# Editing a nanobody against a CGCGG family RiPP protein

The target is a CGCGG family rSAM-modified RiPP protein from Halobacteria.

Target sequence: MTTDSRPADHDRETPDSATDRVHDTSWSANLEHPRHAADRDLVVSEAVAAVEHTTAGHHVNLVTHGDHGHPETYLYDALAERFDGVAYEYVEQCGCGGHVTRVYVE

Starting nanobody, numbered sequentially along the chain: EVQLVESGGGLVQPGGSLRLSCAASGSIDRFGDMAWYRQAPGKGRELVAGIQFAGFPDYADSVKGRFTISRDNAKNTLYLQMNSLRPEDTAVYYCAFGDGGSLEDDAFDYWGQGTLVTVSS

Predicted starting complex, target first:
Amino acid sequence: MTTDSRPADHDRETPDSATDRVHDTSWSANLEHPRHAADRDLVVSEAVAAVEHTTAGHHVNLVTHGDHGHPETYLYDALAERFDGVAYEYVEQCGCGGHVTRVYVE
Amino acid sequence: EVQLVESGGGLVQPGGSLRLSCAASGSIDRFGDMAWYRQAPGKGRELVAGIQFAGFPDYADSVKGRFTISRDNAKNTLYLQMNSLRPEDTAVYYCAFGDGGSLEDDAFDYWGQGTLVTVSS
């Protein structure tokens, strides 16, 4: 790989996942699709991708499917393992039924 | 496929009020992000107000305190209450729907045809 200037493929919407696109602003990742209800490992992997694709100085709200319970039971260890020293907080359970965790990217 | 139908535009005097509605229909899997954008003649399209899928509203600075966005999730209908209207609010107002996680215009996949708001001077 050359070192410098190839654009990331983040402007492609295949297969329309917002977690694969780089976000230059604070944003919310919808992890409540039916595919997320069926697959907790997918919630974790897309949560990690969402954090990875959030630029420094911004936050991402990870809105995880309520069927998997409170994200502290399965998600927060994965975030701490993958991202050294990342700041996050549980915000609320939204009216949509999902659990909202805000991750601050430095 | 999502279809968006705006209504509620019209002619109003400065200081007046209007309420815009946007009904979303079609293949809606989850609550999406919805927003109102506006475009005056010869200008770019700008965000007026939006609500993300989890219920987080945001407003352009120029409309804060005058406009109120709300959403009826059971009907997938977005509303914009516009009070204290000014001539500079004159524009075509567009409803937008998407699953992109933000209220920036490239996060929206579906757009309505627009409803004209004219604030007479």

All structures and binding effects here are computed predictions, not measurements.

## Step 1: G101F

With G101F, predicted affinity for the target worsens. The binder's Gly101, in CDR3, makes a backbone-to-backbone hydrogen bond with Ser28 on a target strand. With phenylalanine there, no reliable pose emerges. Two backbones this close may leave little room for a side chain, so glycine stays.

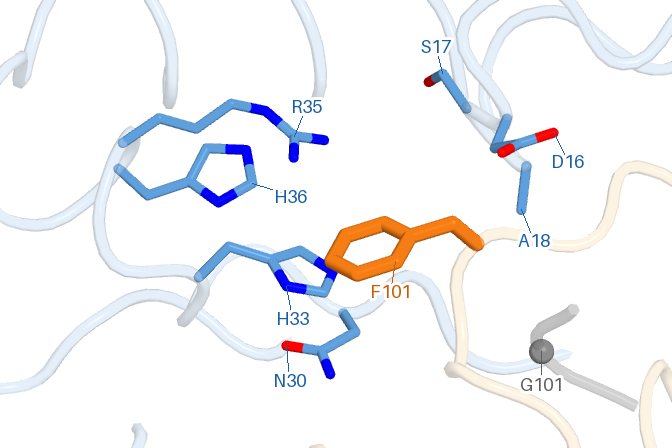
G101F laid onto the earlier pose near target Ala18, Asn30 and His33, with the old side chain gray, the new one orange and target residues blue. The close-ups each come from a single predicted structure, whose polar contacts are dashed; the text counts only contacts that most of the models share.

## Step 2: G100L

The G100L variant is predicted to engage the target more strongly than the best design so far. Gly100 in CDR3 offers a backbone hydrogen bond to target Arg21, whereas leucine rests against both Arg21 and Ala18. The pose also shifts, and the binder's Phe56 gains contact with the target's Val100. The added nonpolar contact probably outweighs the lost hydrogen bond. G100L is carried forward.

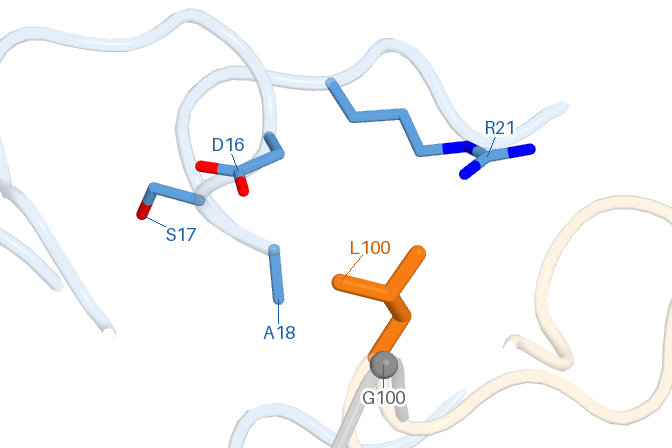
G100L with target Ala18 and Arg21.

## Step 3: F53L

F53L renders the binder far less potent at binding in the prediction. Phe53 in CDR2 lies across the target's strand residues Ser28, Ala29, Asn30 and Val63, and the leucine variant cannot be placed with confidence. Leucine is hydrophobic too, so this patch seems to need the broad, flat face of the ring.

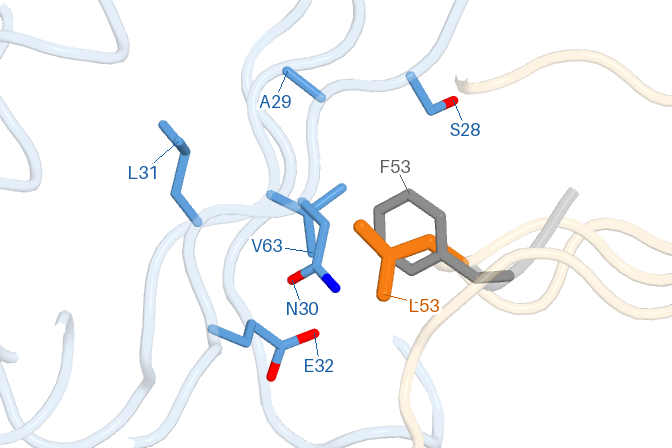
F53L with target Ser28, Ala29, Asn30 and Val63.

## Step 4: L100I

L100I, placed in the best design so far, leaves predicted binding about where it was. Isoleucine touches the same target residues as leucine, Ala18 and Arg21, which suggests that size and hydrophobicity matter more here than the position of the branch. Leucine is retained.

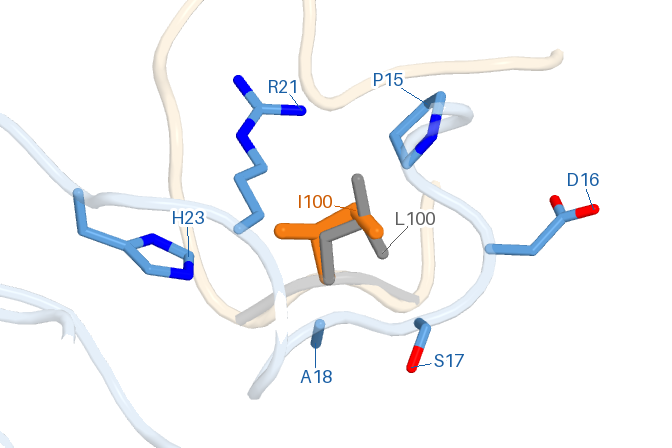
L100I with target Ala18 and Arg21.

## Step 5: S102F

S102F is expected to make the binder much less potent than the best design so far. Ser102 in CDR3 only grazes target His23, Thr25 and Trp27, and phenylalanine leaves the complex without a trustworthy pose. A light contact need not mean there is room to fill, and the ring may crowd these neighbors.

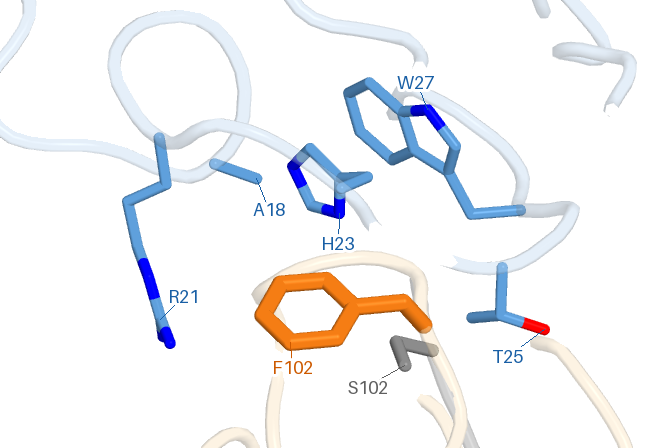
S102F with target His23, Thr25 and Trp27.

## Step 6: L100Y

For L100Y, computed affinity drops. Tyrosine keeps the contact with target Ala18 but loses the one with Arg21. Leucine and isoleucine both reach the pair, so an aliphatic side chain appears to fit better than a long, rigid aromatic one.

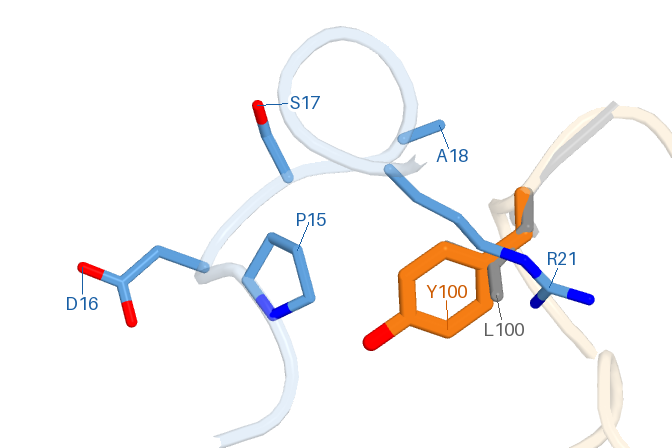
L100Y with target Ala18 and Arg21.

## Step 7: F56I

The F56I variant is modelled as engaging the target far less strongly. Phe56 in CDR2 sits against the target's strand residues Asn61 and Val100, while isoleucine yields no dependable pose. As at binder position 53, a smaller aliphatic group apparently cannot stand in for the ring.

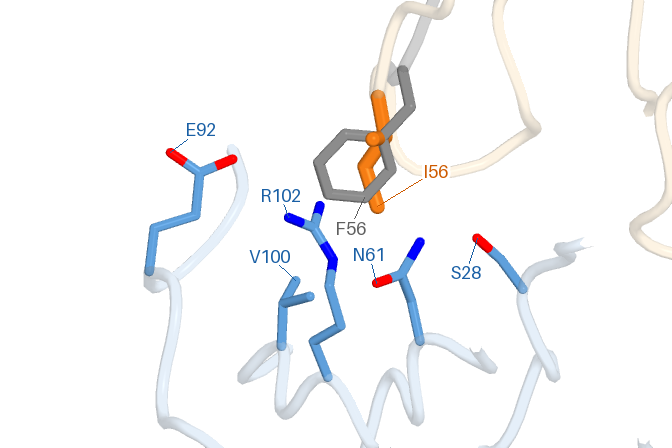
F56I with target Asn61 and Val100.

## Step 8: S102N

S102N renders the binder less potent, according to the prediction. Serine's faint contacts with target His23, Thr25 and Trp27 again give way to an uncertain pose. Asparagine is polar like serine but larger, and it costs less than phenylalanine does, which is consistent with a limit on size.

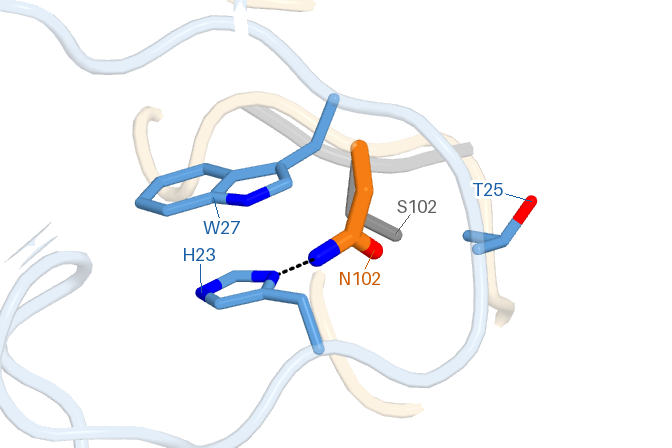
S102N with target His23, Thr25 and Trp27.

## Step 9: A107L

A107L shifts predicted binding sharply for the worse. Ala107 in CDR3 just brushes target Arg21, and the leucine variant has no convincing pose. The extra bulk could disturb either the CDR3 loop or its fit around that arginine.

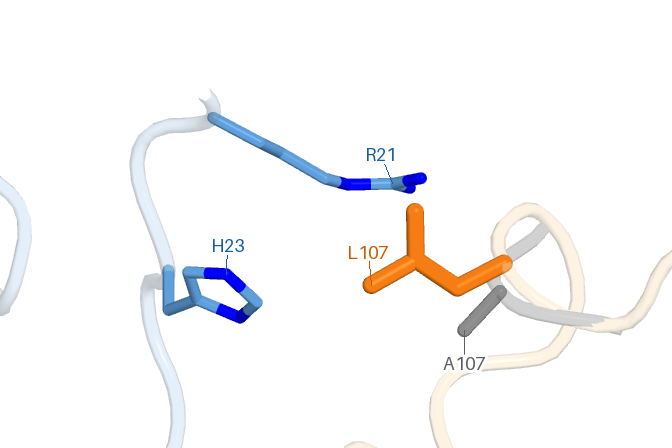
A107L laid onto the earlier pose, with target Arg21 and His23.

## Step 10: D105E

D105E is predicted to make the binder more potent than the best design so far. The edit keeps the negative charge at this CDR3 position and lengthens the side chain by one methylene. Neither residue makes a lasting contact with the target, so the contacts do not explain the gain. D105E is carried forward alongside G100L.

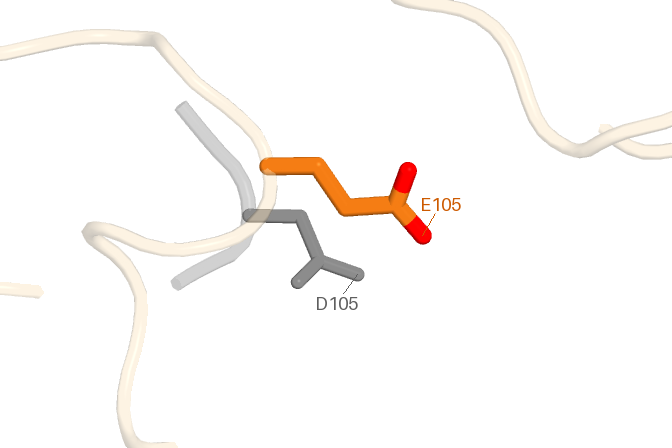
D105E, with no target residue close enough to be drawn.

## Step 11: A107W

With A107W, predicted affinity falls steeply. Alanine has no steady target contact in this design, whereas tryptophan leans on target Arg21 and His23. The binder's Ala54 also gains contact with target Val63, and its Glu104 is no longer close to the like charge of target Asp24.

All of that sounds helpful, but the salt bridge between binder Asp106 and target Arg21 disappears. Tryptophan may be taking up space that other residues use to better effect.

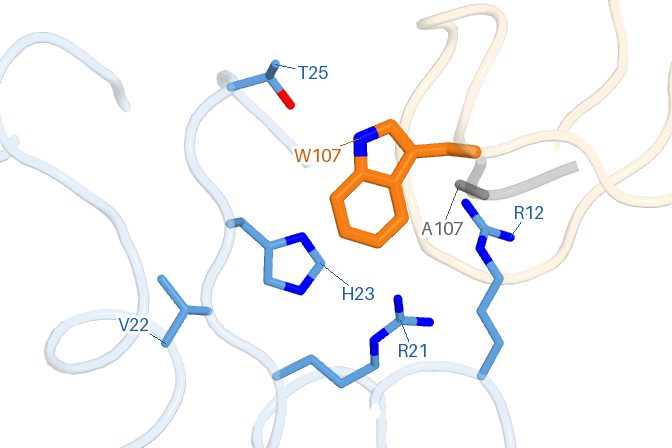
A107W with target Arg21 and His23.

## Step 12: G101A

The G101A variant is computed to engage the target less strongly. Alanine trades glycine's backbone bond with target Ser28 for one with His23, and it touches Trp27. The binder's Gln52 gains contacts with Ser28, but its Leu100 loses target Ala18 and its Glu104 loses target Thr25. Even a methyl group seems enough to reseat CDR3.

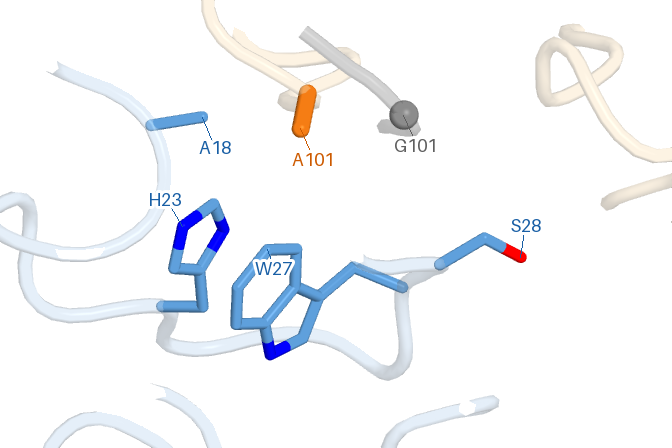
G101A with target His23, Trp27 and Ser28.

## Step 13: D106G

D106G lowers the binder's predicted potency. Asp106 in CDR3 forms a salt bridge with target Arg21, and glycine holds no steady contact in its place. Losing the charge pair is the simplest explanation, though glycine may also loosen the loop.

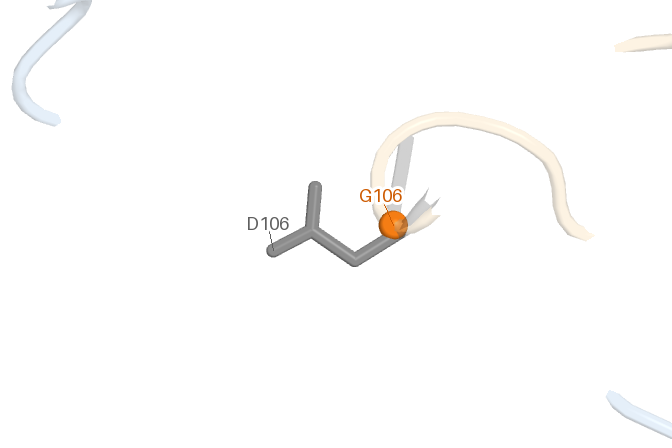
D106G, with the old binder laid onto the new pose and no target residue close enough to be drawn.

## Step 14: Q52D

Q52D, placed in the best design so far, shifts predicted binding favorably. Gln52 in CDR2 hydrogen bonds to target Ser28 and to the backbone of Ser26, and it lies against Trp27. Aspartate keeps only the bond to Ser28. A short carboxylate may be a better partner for that serine, but the contacts alone do not account for the gain. Q52D joins G100L and D105E.

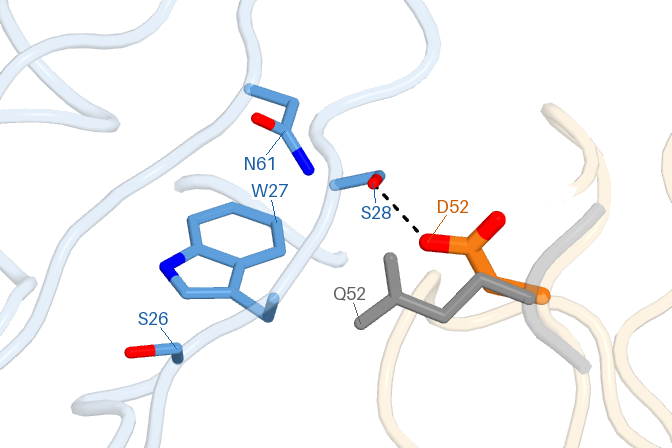
Q52D with target Ser26, Trp27 and Ser28.

## Step 15: A107W

A107W, now with Asp52 present, is expected to make the binder far less potent than the best design so far. Where alanine skims target Arg21, tryptophan again presses against Arg21 and His23. This time the binder's Leu100 loses both of its target partners, Ala18 and Arg21. In both backgrounds, the large ring seems to displace another residue from the arginine.

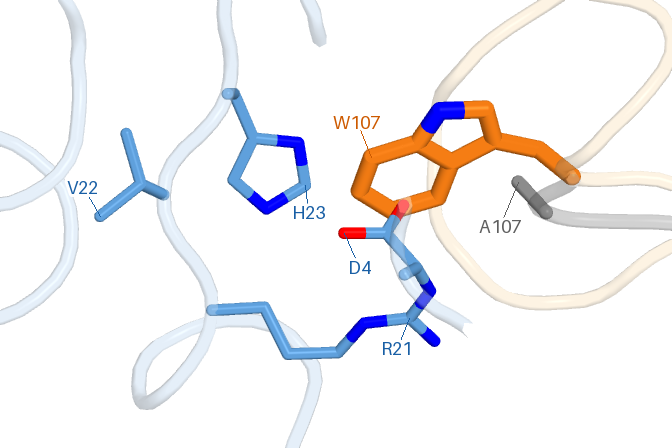
A107W in the Asp52 design, with target Arg21 and His23.

## Step 16: G101Y

For G101Y, modelled affinity is much worse. Tyrosine reaches target Asn30 and His33, but the backbone bond to Ser28 is gone and the binder's Leu100 slips off target Ala18. Alanine, phenylalanine and tyrosine all fare worse here, suggesting that the close backbone pairing depends on glycine.

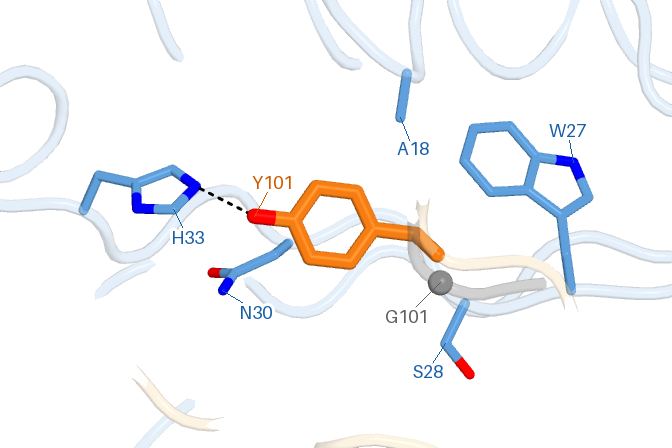
G101Y with target Ala18, Ser28, Asn30 and His33.

## What this target wants from a binder

The best design overall carries Q52D/G100L/D105E. It is predicted to bind far better than the starting nanobody, and its interface is modelled with confidence.

Final sequence: EVQLVESGGGLVQPGGSLRLSCAASGSIDRFGDMAWYRQAPGKGRELVAGIDFAGFPDYADSVKGRFTISRDNAKNTLYLQMNSLRPEDTAVYYCAFGDLGSLEEDAFDYWGQGTLVTVSS

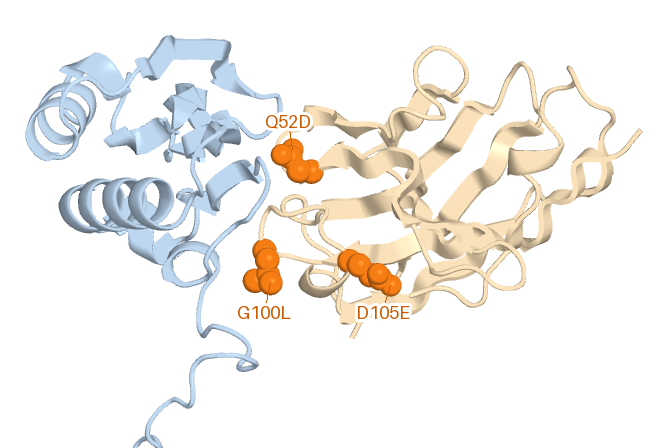
The whole final complex, with the target pale blue, the binder pale orange and the side chains that differ from the start as orange spheres.

In CDR2, the predictions favor two aromatic rings on the target's strands. Phe53 covers target Ser28, Ala29, Asn30 and Val63, while Phe56 covers target Asn61, Val91 and Val100. Target Ser28 takes hydrogen bonds from both loops, through the binder's Asp52 and the backbone of its Gly101.

In CDR3, they favor leucine or isoleucine at position 100, against target Ala18 and Arg21, and aspartate at 106 to pair with that arginine. The binder's Glu104 rests on target Thr25, although no edit tests it. Glutamate is preferred over aspartate at binder position 105 for reasons that remain unclear.

The predictions argue against swapping either CDR2 ring for the aliphatic residues tried, putting tyrosine at binder position 100, or removing the acid at 106. They also favor keeping the binder's Gly101, Ser102 and Ala107 small. Every larger residue tried at those positions weakens predicted binding, even when it makes new contacts of its own.